Researcher: What surface does the binder cover on this DUF3907 family protein from Scopulibacillus?

Modeller: It covers parts of two helices and the loop joining them, a mix of nonpolar and positively charged side chains. All structures here are computed, and every verdict on binding comes from a calculated interface score, not an experiment.

Researcher: The target sequence is: MDTPHDKRVDGVKRILQHVSSVLENYLEETTVSMLIEEKNDVEKKDYQAVLSSIRRLSVHVEDSIDLCDRLSRSAYLSEAAKNKAFKKLYVHCVEAFYNPKNDAWKENSRASYSNKMGIEFNRPVGGSLIELMKTISPDFDKLREELEIYEHQF

The starting minibinder is: SRLTARQRLRQAIRDVNIRDPEFRRRIERYIDRIDDDDDDEESTRRFLRSERDAGGSEVRSEVRDIRLVLEIQSEI

Co-folded model of the target and the binder:
């Protein structure tokens, strides 16, 4: 079955799976102590908030992969239902990346081609966090391009 | 602002192209019976499970899609 929606679901899922793998590996390998040793002029509580936001993002990504799987198995959804599902993917993944709840970082409106990182940390964090965000930012940029048309669907 | 159980299920069957005519008739009758009390989520889950268990492959897929739409609604 090779409809435009099927192709979009497959493409979105592939991107999310890559992001999920990157986030899970980072969270498994990284502790607050390691971040402090890397750059010690950022407080422990601020690193804890950043890691908490990354874990929350990872959960949103995993939930979105599940939604993609369920969309791929669906047979009777109307076009309106599919559009609502893509809007949910946009809200749960794309907005979660650019606008995290605890303000650990914020969207960097000047990031498009300048440094490949779509967010700006609120503290001057060390290089491992910068490299993480540089790694996943292109993925979220692609997700935004694929899904932003659904943001304003009513 | 909060949709009732009846309203959510009615919207879900508009968003799913139910092709089995007897299932459509049964779920529409069920919707008409729903009390607008929030306690009906368990009743709806039992109804959908019963239809899934008694139905053929088409009805099982339709039930699966209805459950998906209900979950999508809960976060919009």
């Amino acid at each position: 079955m090779d409809t435009p929606h099927d192709k979009r679901v497959d493409g979105v899922k592939r991107i999310l799976q890559h992001v999920s793998s990157v986030l899970e590996n980072y969270l498994e390998e990284t502790t607050v102590s390691m971040l402090i040793e890397e750059k010690n002029d950022v407080e422990k509580k601020d690193y804890q908030a950043v890691l908490s936001s990354i874990r929350r993002l990872s959960v949103h990504v995993e939930d979105s992969i599940d939604l993609c799987d369920r969309l791929s198995r669906s047979a009777y959804l109307s076009e309106a239902a599919k559009n609502k599902a893509f809007k949910k993917l946009y809200v749960h993944c794309v907005e979660a990346f650019y606008n995290p709840k605890n303000d650990a970082w914020k969207e960097n409106s000047r990031a498009s081609y300048s440094n490949k990182m779509g967010i700006e940390f609120n503290r001057p964090v060390g290089g491992s966090l910068i490299e993480l965000m540089k790694t996943i930012s292109p993925d979220f940029d692609k997700l935004r391009e694929e899904l932003e048309i659904y943001e304003h669907q009513f | 602002s909060r949709l009732t159980a009846r309203q959510r299920l009615r919207q879900a069957i508009r968003d799913v192209n139910i092709r089995d005519p007897e299932f459509r008739r049964r779920i529409e009758r069920y919707i008409d019976r729903i009390d607008d009390d929030d306690d009906d989520e368990e009743s709806t889950r039992r109804f959908l499970r019963s239809e899934r268990d008694a139905g053929g492959s088409e009805v099982r897929s339709e039930v699966r899609d209805i459950r998906l739409v209900l979950e999508i609604q809960s976060e919009i």

Mutations are always in the binder. What happens with glutamate 62 to leucine and isoleucine 72 to tryptophan?

Modeller: This variant ranks lower than the start. Leu62, in the binder's fourth helix, lies against target Tyr76 as glutamate did. Trp72, further along that helix, trades target Lys84 for Leu71 and Ala81, while binder Arg19 leaves Tyr76. The large ring may fit poorly between the target's helices.

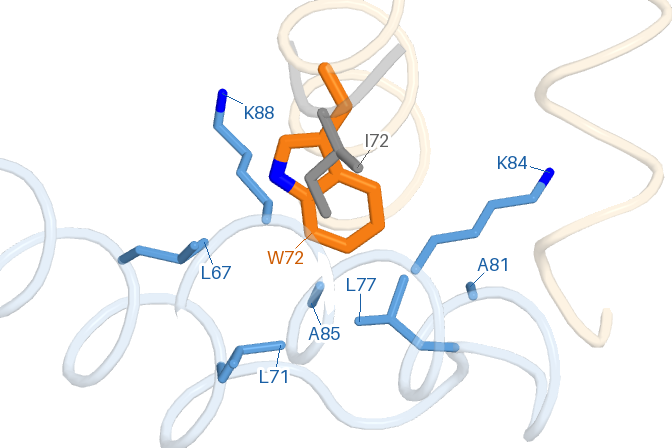
Isoleucine 72 to tryptophan, with the old side chain gray, the new one orange and target residues, including Leu67, Leu71 and Ala81, blue. The close-ups each come from a single predicted structure, whose polar contacts are dashed; the text counts only contacts that most of the models share.

Researcher: What about glutamate 62 to arginine with arginine 64 to glutamine?

Modeller: Predicted binding is greatly reduced. Arg62 still meets target Tyr76, but Gln64 gives up a faint contact with target Arg73. Binder Asp15 also loses its salt bridge to target Lys84, suggesting a disturbance beyond the mutated helix.

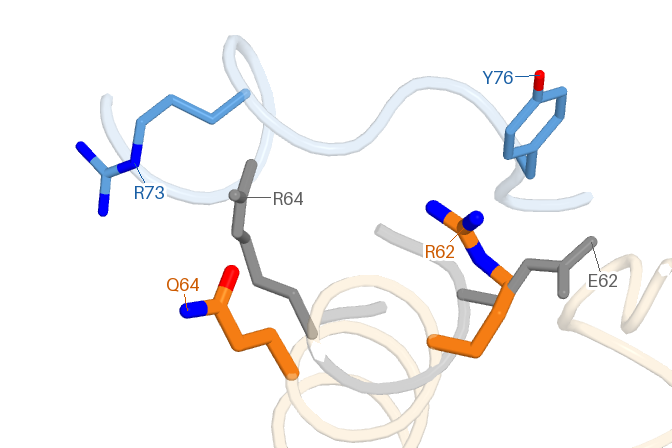
Glutamate 62 to arginine and arginine 64 to glutamine, with target Arg73 and Tyr76.

Researcher: And glutamate 62 to leucine with isoleucine 76 to leucine?

Modeller: The pair is superior by the score and becomes the current lead. Leu62 offers a nonpolar partner to target Tyr76. At the binder's tail, Leu76 reaches target Lys87 and Lys88 as well as Lys84, plausibly using the greasy stems of those lysines. Leu62's success here points to tryptophan as the earlier liability.

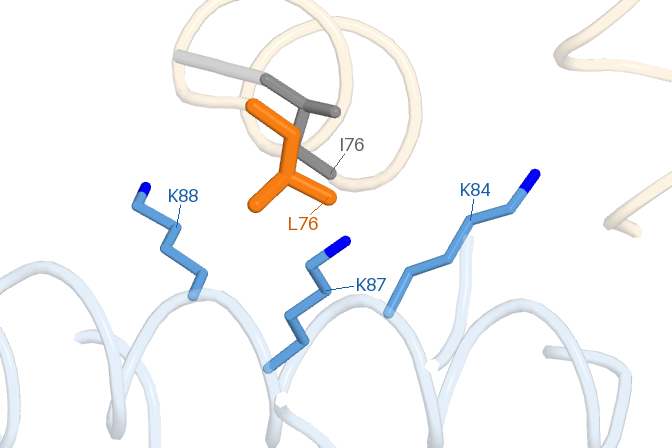
Isoleucine 76 to leucine, with target Lys84, Lys87 and Lys88.

Researcher: On that lead, how do aspartate 65 to leucine and glutamate 71 to lysine fare?

Modeller: They rank far lower, with no reliable placement of the binder. Asp65 hydrogen-bonded to the backbone of target Ala75 and Tyr76, which leucine's side chain cannot do. Glu71 paired with target Arg70, which would probably repel lysine. Either could be responsible.

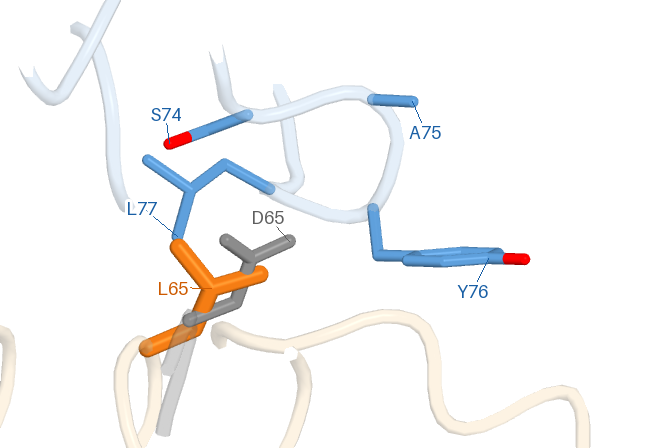
Aspartate 65 to leucine, with the target loop from Ser74 to Leu77.

Researcher: What of glutamate 58 to leucine, glutamate 71 to aspartate and glutamate 75 to glycine?

Modeller: Predicted binding is improved, and all three carry forward. Leu58 replaces a charge beside target Tyr76 with a nonpolar group. Asp71 retains the salt bridge to target Arg70 and now also rests against it. Gly75, in the tail, drops a backbone hydrogen bond to target His92 and most contact with Lys88, so the gain may come from the other two.

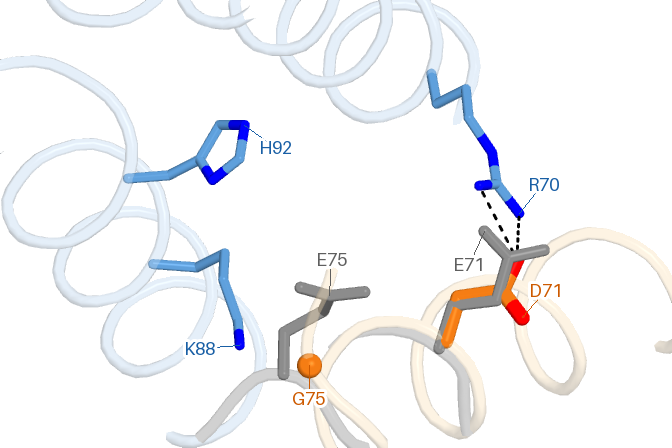
Glutamate 75 to glycine and glutamate 71 to aspartate, with target Arg70, Lys88 and His92.

Researcher: Suppose we add glutamine 11 to tryptophan, asparagine 17 to leucine and leucine 62 to threonine.

Modeller: That variant is inferior by the score. Position 11, in the binder's first helix, has no lasting contact either way. Leu17, in the following loop, preserves the backbone hydrogen bond to target Tyr76 and adds packing. The shorter Thr62 only grazes that tyrosine, a likely cost.

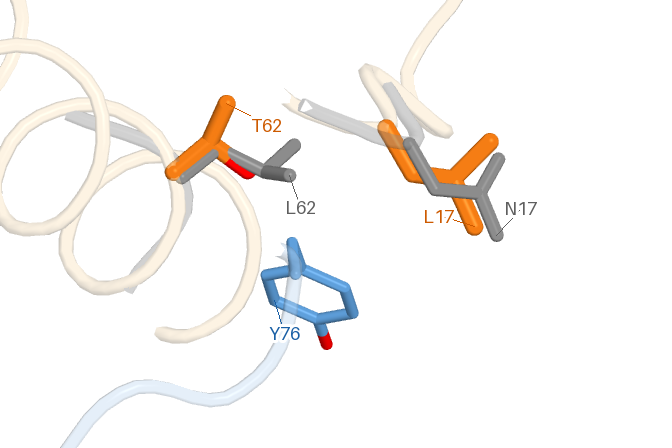
Asparagine 17 to leucine and leucine 62 to threonine, with target Tyr76.

Researcher: How about valine 16 to isoleucine and leucine 62 to glycine?

Modeller: Expect a much weaker binder. Ile16 merely brushes target Tyr76, where valine sat snugly, and Gly62 has no side chain to offer. Binder Leu58 and Ser61 lose the tyrosine too, so the pocket around it seems to loosen.

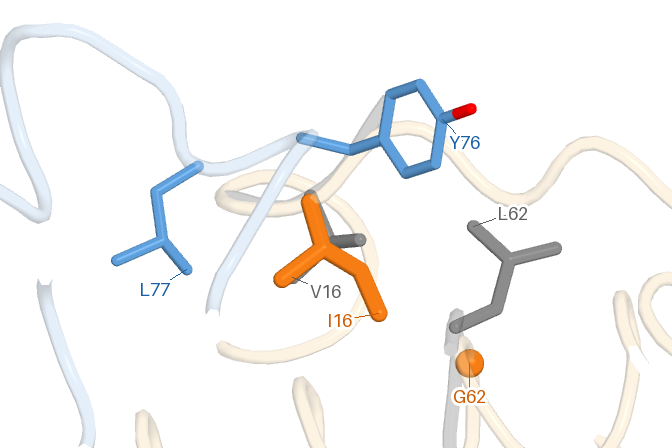
Valine 16 to isoleucine and leucine 62 to glycine, with target Tyr76 and Leu77.

Researcher: And asparagine 17 to alanine with arginine 19 to glutamine?

Modeller: These are predicted to be about neutral, and the lead stays. Ala17 makes the same backbone hydrogen bond with target Tyr76, and Gln19 leans on it as arginine did. Neither contact appears to need the original side chain.

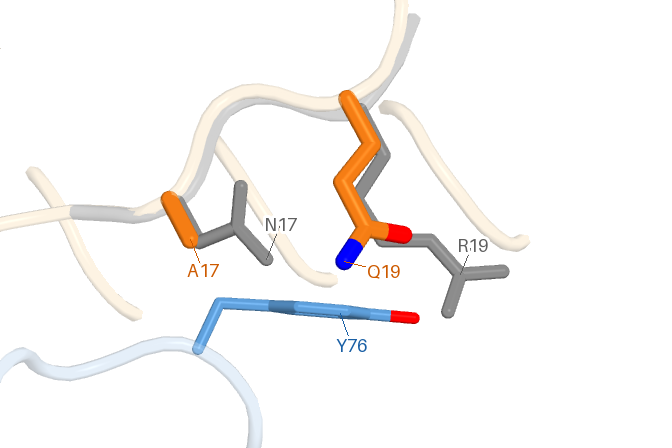
Asparagine 17 to alanine and arginine 19 to glutamine, with target Tyr76.

Researcher: What comes of aspartate 65 to glutamine, arginine 67 to aspartate and isoleucine 72 to tyrosine?

Modeller: The variant is far inferior by the score, and it binds in a different modelled position. Gln65 leaves the target loop for His152, Tyr72 leaves target Leu67, Lys84 and Ala85 for Phe154, and Asp67 loses arginine's slight contact with target Arg70. The larger residues may not fit the original site.

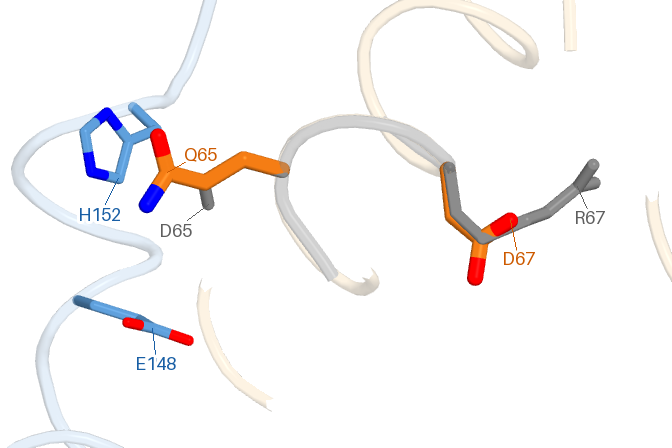
Aspartate 65 to glutamine and arginine 67 to aspartate, with the old binder laid onto the new pose near target Glu148 and His152.

Researcher: Consider leucine 68 to methionine, valine 69 to phenylalanine and leucine 76 to serine.

Modeller: Together they are predicted to be strongly deleterious. Met68 keeps target Arg70 and Leu71 and adds Leu77, while Phe69 presses on target Ala81 and Lys84, where valine had little contact. However, Ser76 loses leucine's contact with target His92, and binder Asp15 comes off Ala81. Crowding or a detached tail might outweigh the extra packing.

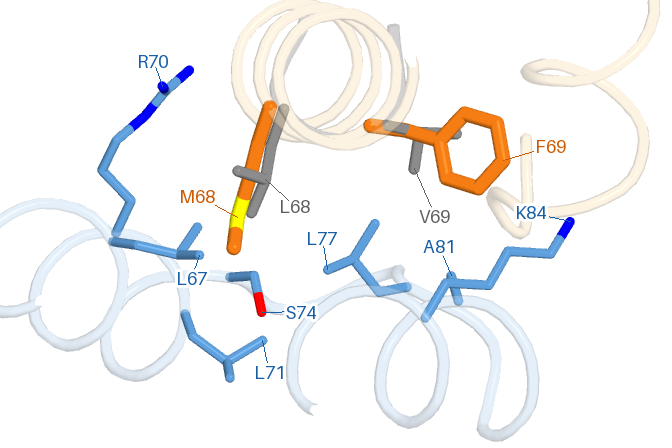
Leucine 68 to methionine and valine 69 to phenylalanine, with target Arg70, Leu71, Leu77, Ala81 and Lys84.

Researcher: What about asparagine 17 to tyrosine and aspartate 65 to arginine?

Modeller: This ranks far lower, and the prediction settles on no trustworthy arrangement. Both original residues hydrogen-bonded to the backbone of target Tyr76. Arginine is long and a hydrogen-bond donor, so it probably cannot stand in for aspartate, though tyrosine's bulk may also hurt.

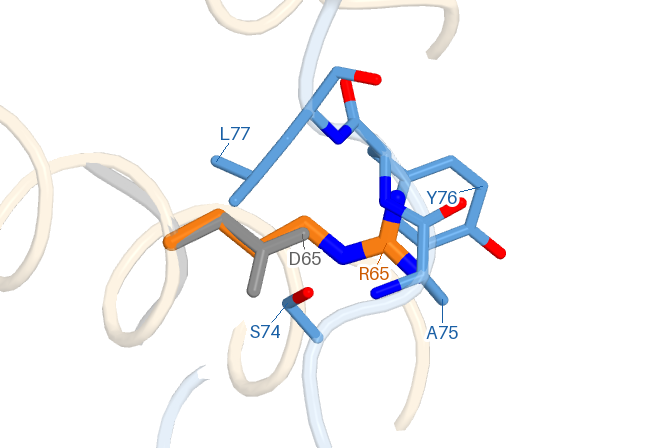
Aspartate 65 to arginine, with the variant laid onto the earlier pose beside target Ser74 to Leu77.

Researcher: And asparagine 17 to aspartate with aspartate 65 to serine?

Modeller: Predicted binding is reduced. Asp17 maintains its backbone bond. Ser65 still bonds to the backbone of target Ala75, but loses the bond to Tyr76 and the packing on Ser74 and Leu77. A small hydroxyl seems to do only part of the carboxylate's job.

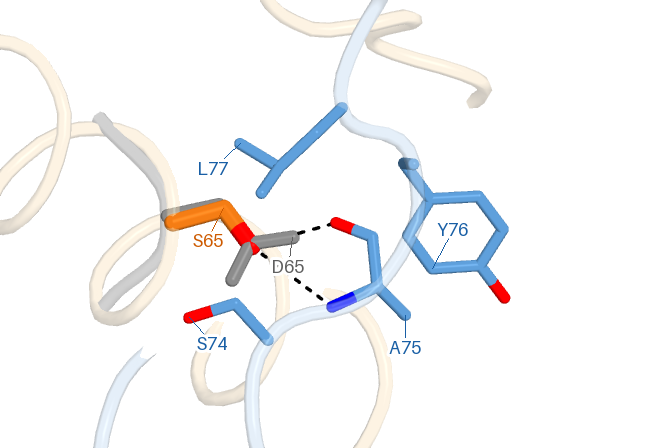
Aspartate 65 to serine, with target Ser74, Ala75, Tyr76 and Leu77.

Researcher: How do aspartate 65 to phenylalanine and aspartate 71 to tryptophan compare?

Modeller: They are expected to give a far weaker binder, with no dependable docking. These aromatic rings can reproduce neither Asp65's hydrogen bonds to the target loop nor Asp71's salt bridge to target Arg70.

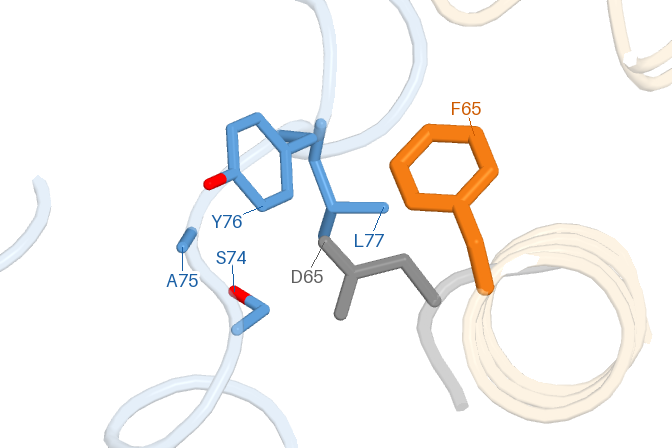
Aspartate 65 to phenylalanine, with the variant laid onto the earlier pose beside target Ser74 to Leu77.

Researcher: Take glutamine 11 to tryptophan, serine 61 to proline and leucine 68 to asparagine.

Modeller: Predicted binding is sharply reduced, and the binder's position becomes uncertain. Gln11 had no stable contact, but Ser61 touched target Tyr76 and Leu68 covered target Arg70 and Leu71. Proline may break the fourth helix, and polar asparagine is probably a poor partner for leucine.

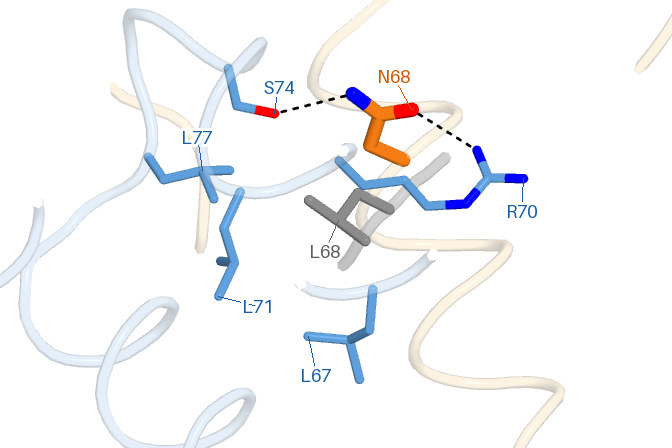
Leucine 68 to asparagine, with target Leu67, Arg70, Leu71 and Leu77.

Researcher: What happens with valine 69 to leucine and isoleucine 72 to phenylalanine?

Modeller: The variant ranks far below the current lead and yields no convincing complex. Val69 skimmed target Leu77 and Ala81, and Ile72 nestled against target Leu67, Lys84 and Ala85. Both replacements remain nonpolar, so size or shape is the likelier problem.

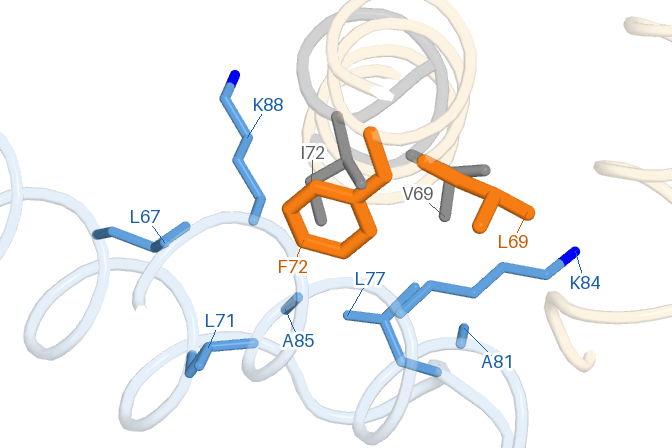
Isoleucine 72 to phenylalanine and valine 69 to leucine, with target Leu67, Leu77, Ala81 and Ala85.

Researcher: And glutamine 11 to leucine with leucine 62 to lysine?

Modeller: That is predicted to be highly deleterious. Position 11 stays out of steady contact, while Lys62 scarcely reaches target Tyr76. As in the Arg62 variant, binder Val16 leaves the tyrosine and Asp15 loses its salt bridge, suggesting that a positive charge at 62 unsettles the interface.

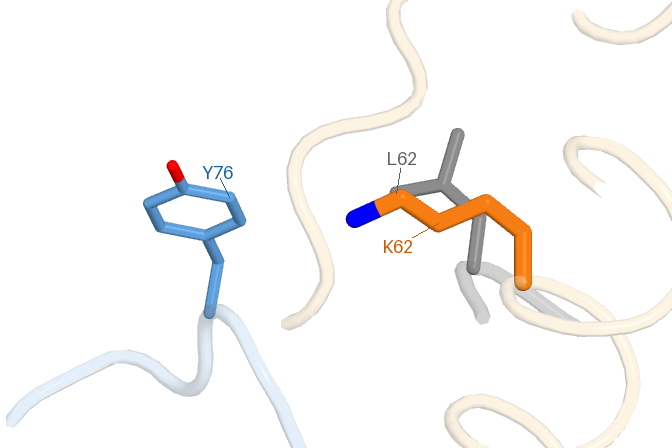
Leucine 62 to lysine, with target Tyr76.

Researcher: What about aspartate 15 to lysine and isoleucine 72 to methionine?

Modeller: By the score, this is much inferior. Lys15, ending the first helix, keeps the backbone hydrogen bonds to target Ser78, but puts a like charge beside target Lys84 in place of a salt bridge. Met72 holds target Ala85 and gains Lys88, yet loses Leu67 and Lys84. Repulsion and altered packing could both contribute.

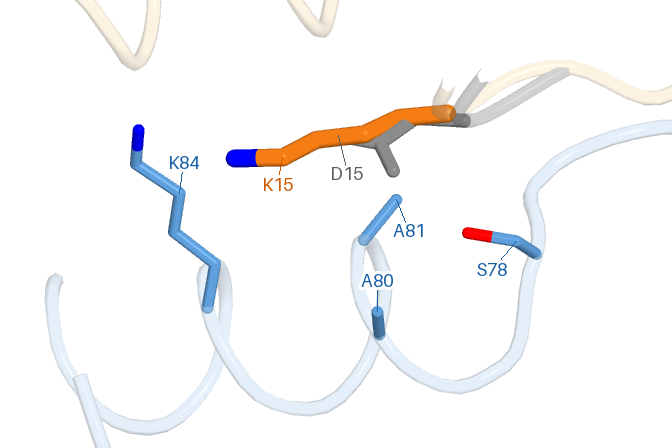
Aspartate 15 to lysine, with target Ser78, Ala81 and Lys84.

Researcher: How do serine 61 to alanine and glutamine 73 to leucine fare?

Modeller: The variant is expected to be a stronger binder and becomes the current lead. Ala61 sits against target Tyr76 as serine did, and Leu73 lightly touches target Lys84, where glutamine made no regular contact. Binder Asp71 and Ser74 gain backbone hydrogen bonds to target Lys88. Both new residues favor helices, which may steady this segment.

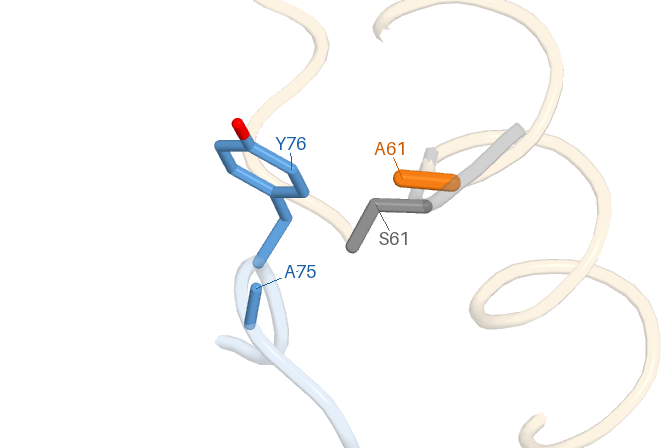
Serine 61 to alanine, with target Ala75 and Tyr76.

Researcher: And arginine 19 to leucine with aspartate 65 to glycine?

Modeller: Predicted binding is heavily reduced. Leu19 keeps contact with target Tyr76, but Gly65 loses both hydrogen bonds to the target loop and only brushes its Ser74 and Leu77. Since position 19 tolerated glutamine, the missing aspartate is the likelier cause.

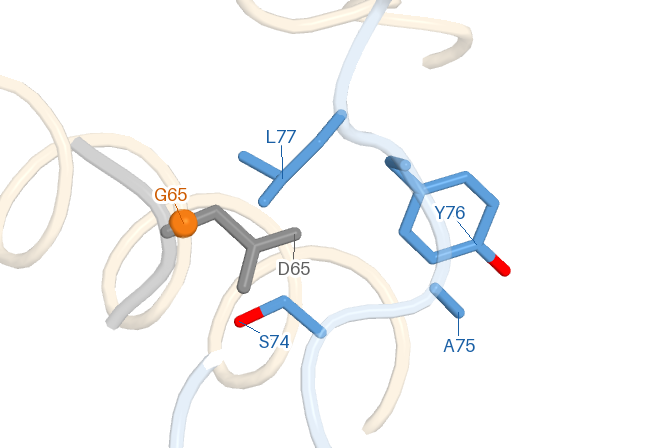
Aspartate 65 to glycine, with target Ser74, Ala75, Tyr76 and Leu77.

Researcher: Which design ranks highest overall?

Modeller: The one carrying Leu58, Ala61, Leu62, Asp71, Leu73, Gly75 and Leu76. It ranks far higher than the start, with a confidently predicted interface.

Its sequence is: SRLTARQRLRQAIRDVNIRDPEFRRRIERYIDRIDDDDDDEESTRRFLRSERDAGGSLVRALVRDIRLVLDILSGL

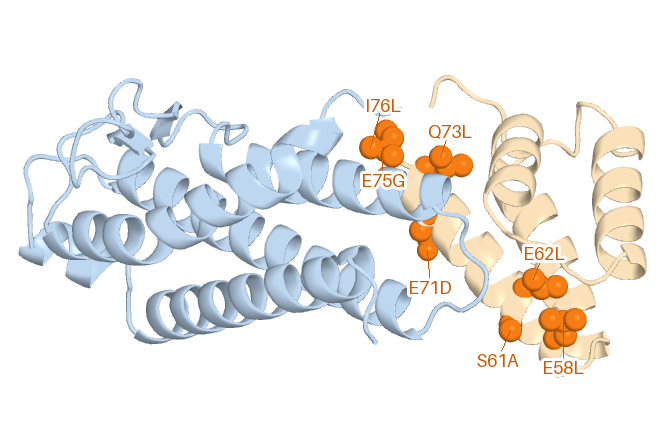
The final complex, with the target pale blue, the binder pale orange and side chains that differ from the start as orange spheres.

Researcher: So what does this target want from a binder?

Modeller: The predictions favor surrounding target Tyr76 with nonpolar side chains, namely binder Val16, Leu58, Ala61 and Leu62, while position 17 bonds to it through the backbone. They favor aspartate at 65 to grip the target loop's backbone: every variant replacing it ranks lower, though each carries other mutations too. Acidic residues at 15 and 71 suit target Lys84 and Arg70, and moderately sized aliphatic ones suit the helical face, with Leu68 against target Leu71, Ile72 against target Leu67 and Ala85, and Leu76 along target Lys87 and Lys88.

The predictions argue against positive charge at binder positions 15, 62 and 71, small residues at 62, larger ones at 69 and 72, and proline in the fourth helix. Positions 17 and 19 look more forgiving.